Scientist: A tryptophan sits among the helices of this site, on an HTH-type transcriptional regulator from Halioxenophilus.

The target sequence is: MSNDNLNEAEMQFVNAFSALLAPWGLAPATGKVLGFLFLKQKPVSVDEIAGALKMSRVGAWNSAKGLEAFGHIRSTTLSGTKKVLYSPSSDYSAVLVQQAQLIGSVGNLLRNCAENIAEDSEAMDALSKRAHVYTALCHSMITKLEELMAEVSKG

The starting minibinder is: SEKISSPEDIYKFHDYIWEKFLEARKLSPEEQKEIMKELLELAELFEPLDAAIFKGVIRSLFFVLLMQ

A model of the two together, with the target as the first chain:
Amino acid sequence: MSNDNLNEAEMQFVNAFSALLAPWGLAPATGKVLGFLFLKQKPVSVDEIAGALKMSRVGAWNSAKGLEAFGHIRSTTLSGTKKVLYSPSSDYSAVLVQQAQLIGSVGNLLRNCAENIAEDSEAMDALSKRAHVYTALCHSMITKLEELMAEVSKG
Amino acid sequence: SEKISSPEDIYKFHDYIWEKFLEARKLSPEEQKEIMKELLELAELFEPLDAAIFKGVIRSLFFVLLMQ
Repeated sequence: MSNDNLNEAEMQFVNAFSALLAPWGLAPATGKVLGFLFLKQKPVSVDEIAGALKMSRVGAWNSAKGLEAFGHIRSTTLSGTKKVLYSPSSDYSAVLVQQAQLIGSVGNLLRNCAENIAEDSEAMDALSKRAHVYTALCHSMITKLEELMAEVSKG
Repeated sequence: SEKISSPEDIYKFHDYIWEKFLEARKLSPEEQKEIMKELLELAELFEPLDAAIFKGVIRSLFFVLLMQ
């Protein structure tokens, strides 16, 4: 049995990291996974996450997939295998891109509803107006992000 | 009951969130957290779907600051 248990200081870090992130909307288990990845400073598998944090493999996988989907972590496949390894994202601007895309997707759903489901012209108009607002927010957020990234790369 | 829902107010608040985020980039982590909390509280003035959208934006922006 290798040393896959976190010592007291490591466990305290992971728990504190998770608690710190609660205001940012991360579930406790998910916050612990992110904290563990920062602690390790090298790519780790779902099995390593589950073992270290004493959680089910499915739970660790769900947390890692959620973190990856929103850009908090990244994955790579170990060369010559199907083993997936996770590490913290190197560019957290991906979090902002994913948020903008979520807003755009809500707009697209509302537009589809207006065009294909709405029962009358009043419902269609209300849904179309709301769809337009969210599409505009998505574009505005992408533009602001592009301006920010241009500023950062120049200086 | 009296939740904000006009498109103009939505666009203005989005711009305000970004303005506060850009100002917060120059501040301490504790000051950043305080600004995020104030913005989240202001988001509650909007209709529920708009409020949820804004909370996501606010949390995402300030998460980037925390991790940078």

How should I read the outcomes?

Colleague: Every structure and binding verdict is computed, with no experiment behind it. Each trial mutates the baseline, meaning the best binder so far.

Scientist: Take Y11->V/L49->F/R59->W. Y11 rests on target V133 and A136, and L49 on target R130 and Y134. R59 touches target W24 and hydrogen-bonds to the target's P23 backbone. What is predicted for engagement?

Colleague: Probably much weaker engagement, so the start remains the baseline. W59 reaches target L21, W24 and H72 without the hydrogen bond, F49 keeps only target Y134, and V11 loses steady contact. Binder W18 also leaves target M141 and L145, suggesting that the first helix loosens.

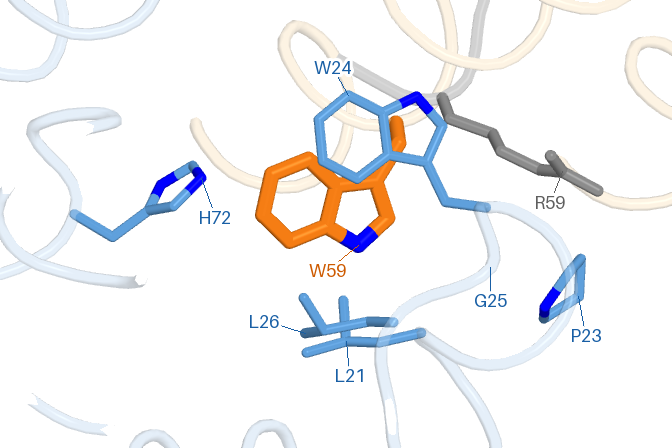
R59->W near target P23, W24 and H72, with the old side chain gray, the new one orange and target residues blue. Dashes in these pictures mark polar contacts in a single prediction; the discussion ignores those that don't recur across predictions.

Scientist: In F21->N/R25->K/V57->A, F21 touches target L148, R25 forms a salt bridge with target E151, and V57 meets target M141. What happens to binding strength?

Colleague: It is predicted to stay about the same, and the baseline stands. N21 and K25 make no lasting contact, and A57 grazes target Q99. The old contacts may be dispensable, or offset as binder K33 settles against target P23 and W24.

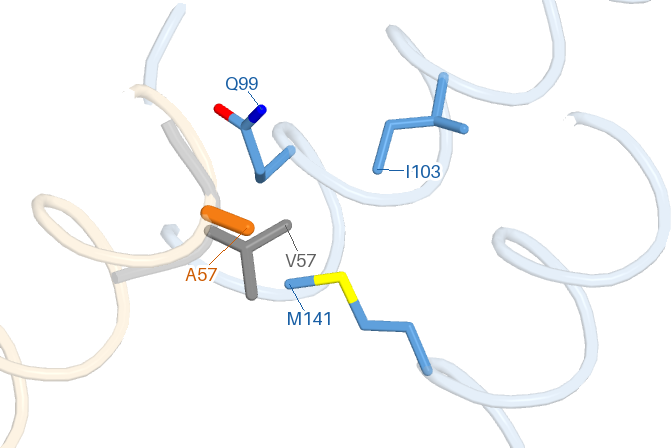
V57->A beside target Q99, I103 and M141.

Scientist: Y11->L/M36->V/L61->F changes residues lying against target V133 and A136, W24, and L96, respectively. Improvement or regression?

Colleague: A large predicted regression. L11 shifts to target L137, V36 keeps target W24, and F61 adds target M141. Binder W18 again loses target M141 and L145, perhaps displaced by the bulkier F61 or unsettled by losing Y11.

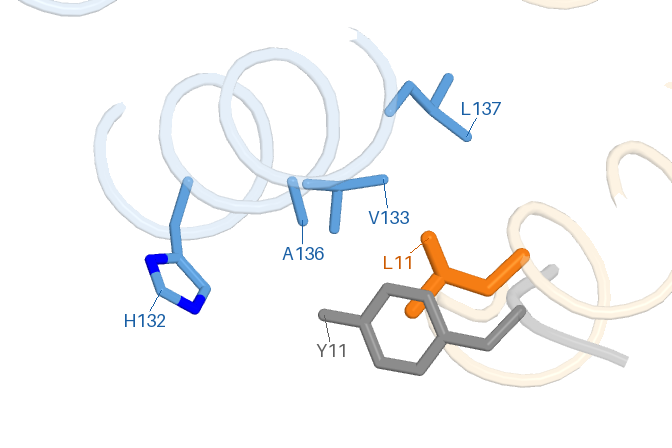
Y11->L beside target V133, A136 and L137.

Scientist: Consider H14->S/M36->F/G56->T. H14 nestles among target L137, S140, M141 and K144, hydrogen-bonding to S140. M36 meets target W24, and G56 skims target Q99. How does engagement respond?

Colleague: It is expected to be far weaker, and no reliable bound arrangement emerges. Serine may leave the histidine's space unfilled, but the added bulk at the other positions could also matter.

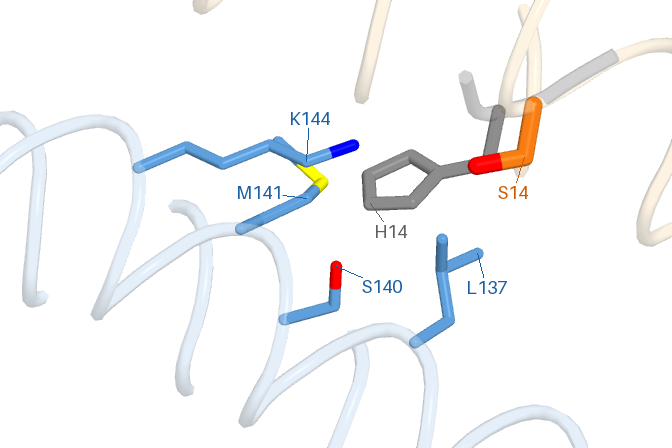
H14->S among target L137, S140, M141 and K144.

Scientist: H14->N/D50->L/F63->I replaces that histidine too. D50 salt-bridges target R130 and hydrogen-bonds to target Y134, while F63 sits among target L21, W24, L34, H72 and Y92. What is the impact on binding strength?

Colleague: Predicted strength falls sharply, with no convincing placement of the binder. Leucine cannot supply aspartate's polar bonds, and isoleucine lacks the broad ring, so several losses may combine.

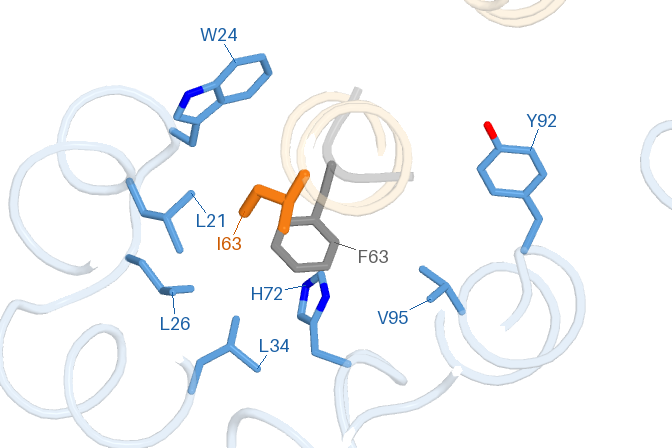
F63->I among target L21, W24, L34, H72 and Y92.

Scientist: Is D15->F/L49->I a step forward or back? D15 pairs with the charge of target K144, and L49 lies against target R130 and Y134.

Colleague: A long step back, as modelled. F15 only brushes target S140, and I49 hardly reaches the leucine's partners. The lost salt bridge may contribute, along with binder H14's lost packing against target S140 and K144.

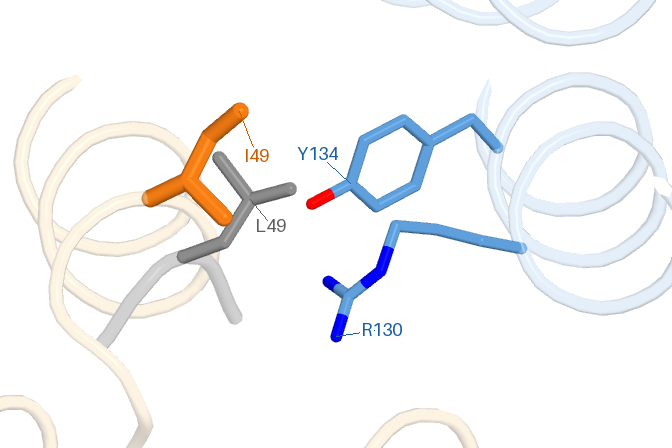
L49->I beside target R130 and Y134.

Scientist: With F21->L/M67->Q, F21 starts on target L148, and M67 on target F38 and Y92. What follows for engagement?

Colleague: Much weaker engagement is predicted, without a dependable complex. Since F21 is replaced in an earlier neutral trial, suspicion falls on putting polar glutamine against aromatic rings, though that mutation is not isolated.

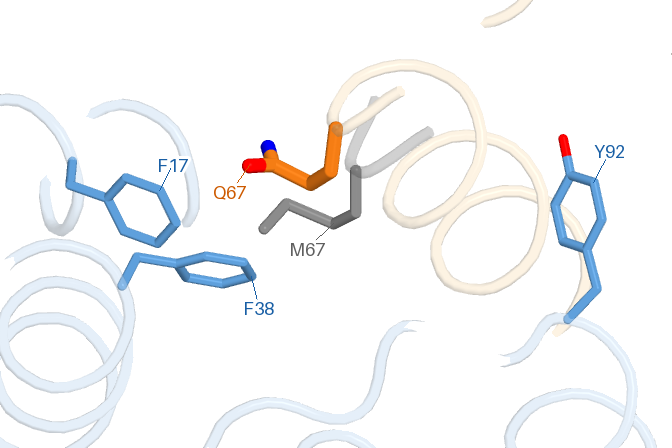
M67->Q near target F17, F38 and Y92.

Scientist: How does L22->Y/L49->V/V57->A affect binding strength? L22 scarcely reaches target L148, L49 contacts target R130 and Y134, and V57 contacts target M141.

Colleague: Computed strength decreases. Y22 gains a hold on target L148, but V49 keeps only target Y134, and A57 makes glancing contacts. Binder I10, H14 and W18 also shed contacts, which plausibly outweighs the gain.

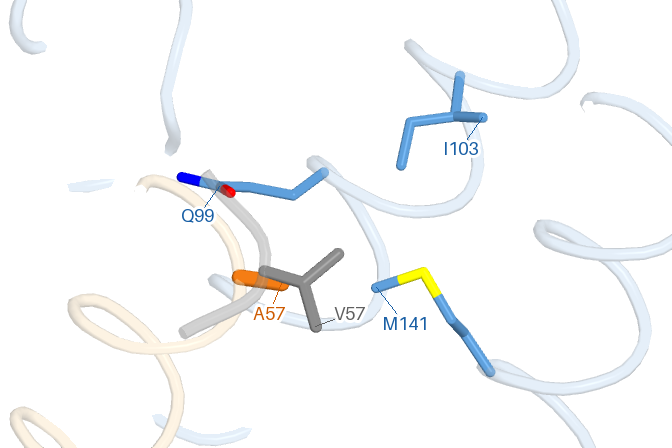
V57->A near target Q99, I103 and M141.

Scientist: For F54->L/L66->R, F54 has no regular target partner, and L66 leans on target W24. Improvement or regression?

Colleague: Neither; it is predicted to perform on par and is not kept. L54 stays out of contact, and R66 still meets target W24, perhaps because arginine's hydrocarbon stem can stand in for leucine.

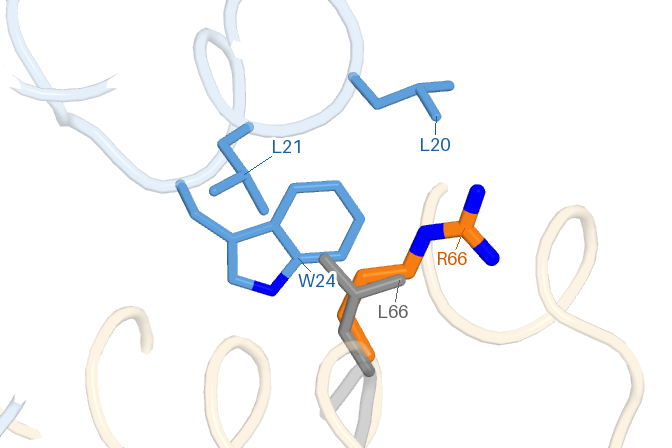
L66->R beside target L20, L21 and W24.

Scientist: H14->V/R25->V/L61->W alters the histidine bonded to target S140, the arginine paired with target E151, and the leucine on target L96. What do you expect for engagement?

Colleague: Far weaker predicted engagement. V14 retains only target L137, and V25 loses touch. W61 extends to target M141 and L145 as binder W18 leaves M141, echoing F61 and suggesting competition for that space.

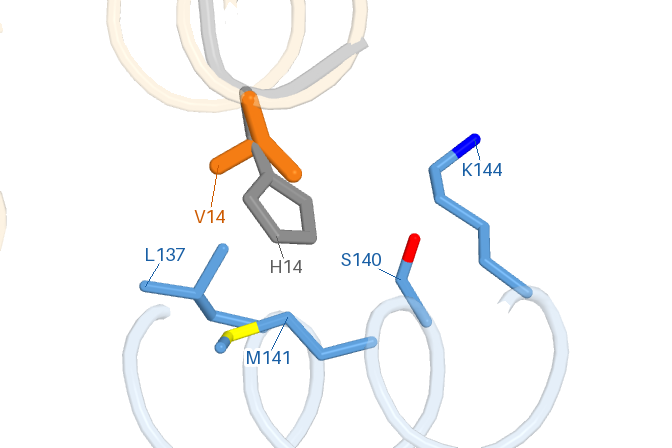
H14->V among target L137, S140, M141 and K144.

Scientist: In W18->L/F62->E, W18 covers target M141, K144 and L145, and F62's backbone hydrogen-bonds to target W24. Does binding strength change?

Colleague: It drops steeply in the prediction, leaving the binder's position uncertain. Leucine may cover too little surface, or glutamate may bring an unwelcome charge near target W24.

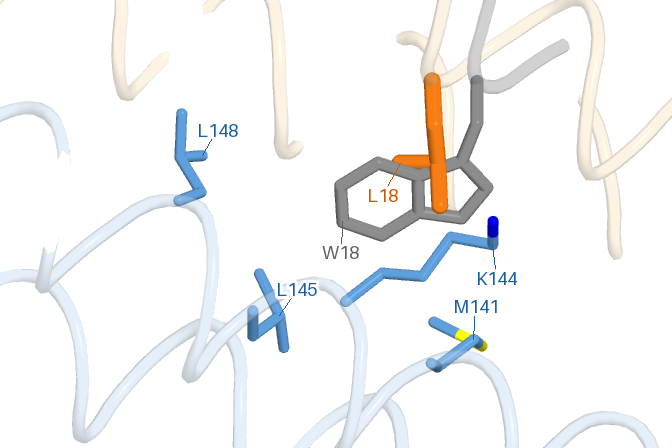
W18->L beside target M141, K144, L145 and L148.

Scientist: Is I10->Y/V57->A/R59->V better or worse? I10 touches target V133 and L137, V57 target M141, and R59 target P23 and W24.

Colleague: Far worse, as computed, with no trustworthy bound structure. V57->A also appears in a neutral trial, so crowding by tyrosine or loss of the arginine's contacts seems the likelier cause.

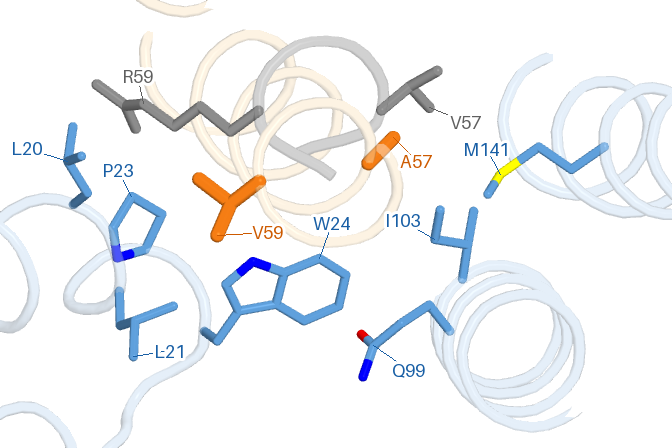
R59->V and V57->A with target P23, W24, Q99 and M141.

Scientist: Take S60->P/F63->R. S60 hydrogen-bonds to target Q99, and F63 occupies the pocket around target W24, L34 and Y92. What is the consequence for engagement?

Colleague: Weaker engagement is expected. P60 touches target Q99 without the bond. R63 hydrogen-bonds to target H72 and the W24 backbone but gives up target L21, L34 and Y92. Those bonds may not repay the lost nonpolar packing, and proline may strain the helix.

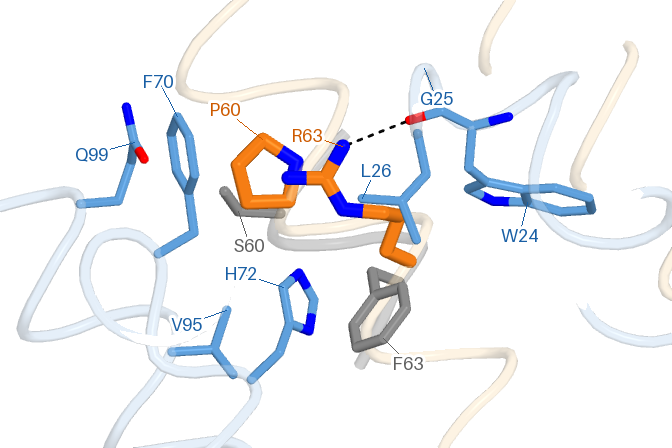
F63->R and S60->P with target W24, H72 and Q99.

Scientist: What does H14->N/K33->L do to binding strength? H14 spans target L137 to K144, while K33 just grazes target W24.

Colleague: Modelled strength decreases. N14 keeps target L137 and the S140 hydrogen bond but loses target M141 and K144, while L33 finds target L20. The histidine's ring may therefore matter beyond its hydrogen bond.

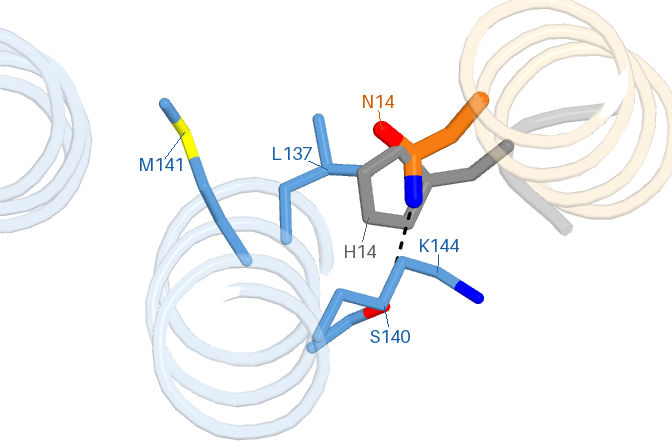
H14->N among target L137, S140, M141 and K144.

Scientist: D15->H/F63->I changes the salt bridge partner of target K144 and the ring in the pocket beside target W24. Gain or setback?

Colleague: A predicted setback, so the baseline is still the start. H15 hydrogen-bonds to target K144, and I63 reaches only target W24 and H72. Both the missing charge pair and the emptier pocket could contribute.

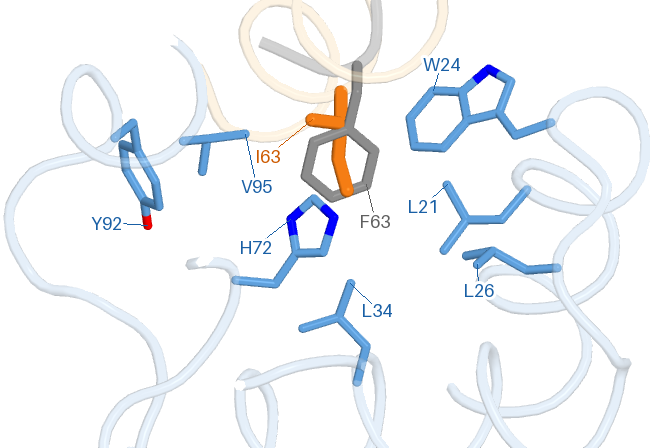
F63->I near target W24, L34, H72 and Y92.

Scientist: In K33->Q/F62->W, K33 brushes target W24, and F62 bonds to it through the backbone. How does engagement fare?

Colleague: Stronger engagement is predicted, and this becomes the baseline. Q33 meets target L20, W62 lies against target P23 and W24, and binder K37 and L40 also reach P23. Broader coverage here probably outweighs losses such as binder M36's contact with target W24, though neither mutation can take sole credit.

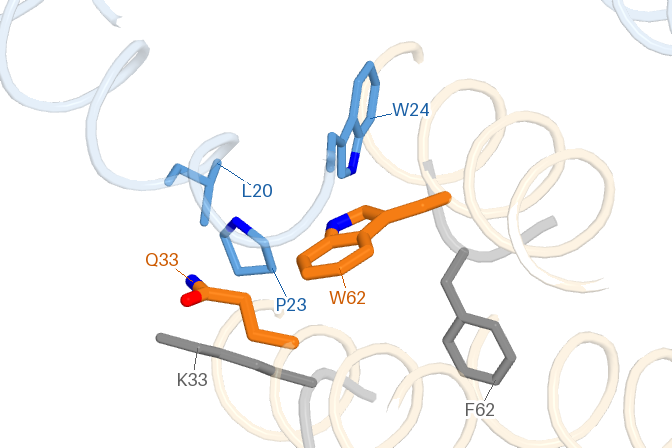
F62->W and K33->Q beside target L20, P23 and W24.

Scientist: From that baseline comes Q33->H/E47->W/M67->I. Q33 touches target L20, the loop residue E47 skims target R130, and M67 meets target F38, S90 and Y92. What is the impact on binding strength?

Colleague: Predicted strength increases, and these mutations are kept. Each new residue has the same partners as before, while binder F63 gains target S89 and binder K37 leaves target P23. The contacts offer no clear explanation.

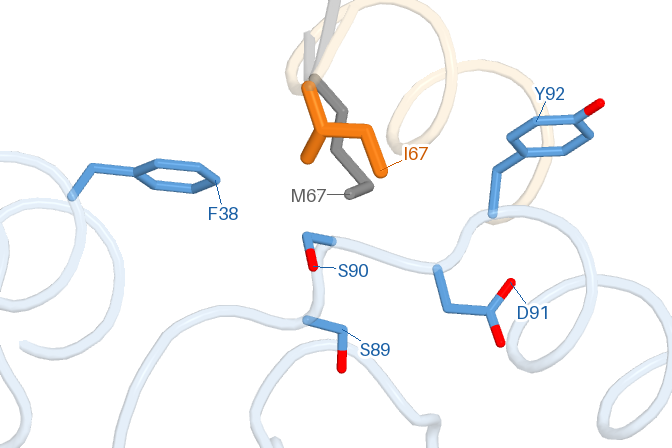
M67->I beside target F38, S90 and Y92.

Scientist: Which design comes out best overall?

Colleague: The start with K33->H/E47->W/F62->W/M67->I, whose interface is confidently predicted.

Its sequence is: SEKISSPEDIYKFHDYIWEKFLEARKLSPEEQHEIMKELLELAELFWPLDAAIFKGVIRSLWFVLLIQ

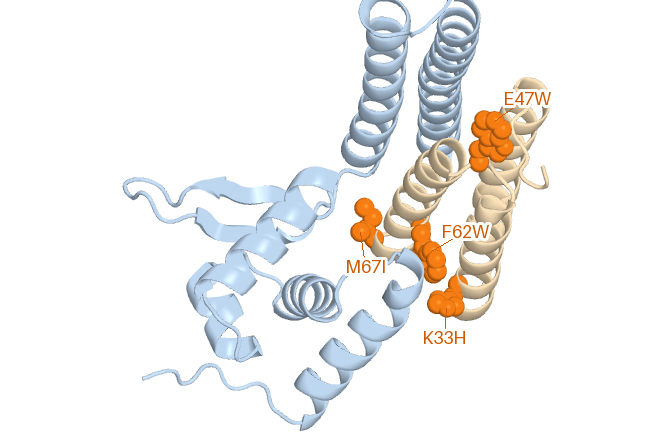
The whole final complex, with the target pale blue, the binder pale orange and side chains that differ from the start as orange spheres.

Scientist: So what does this target want from a binder?

Colleague: Along the target helix from V133 to K144, the predictions favor nonpolar I10, aromatic Y11 and W18, an H14 that both packs and hydrogen-bonds, and acidic D15. On the binder's third helix, they favor L49 and acidic D50 by target R130 and Y134, a small hydrogen-bonding S60 facing target Q99, and aromatic F63 in the pocket beside target W24. The best design adds a broad W62 ring over target P23 and W24, H33 against target L20, and nonpolar I67 against target F38 and Y92.

Binder positions 21, 25, 54, 57 and 66 appear more forgiving, at least in some combinations. The predictions discourage shrinking binder residues 11, 14, 18 or 59, enlarging 61, and placing charged or polar groups at 63 or 67. Because the mutations always come in groups, each of these preferences remains an inference.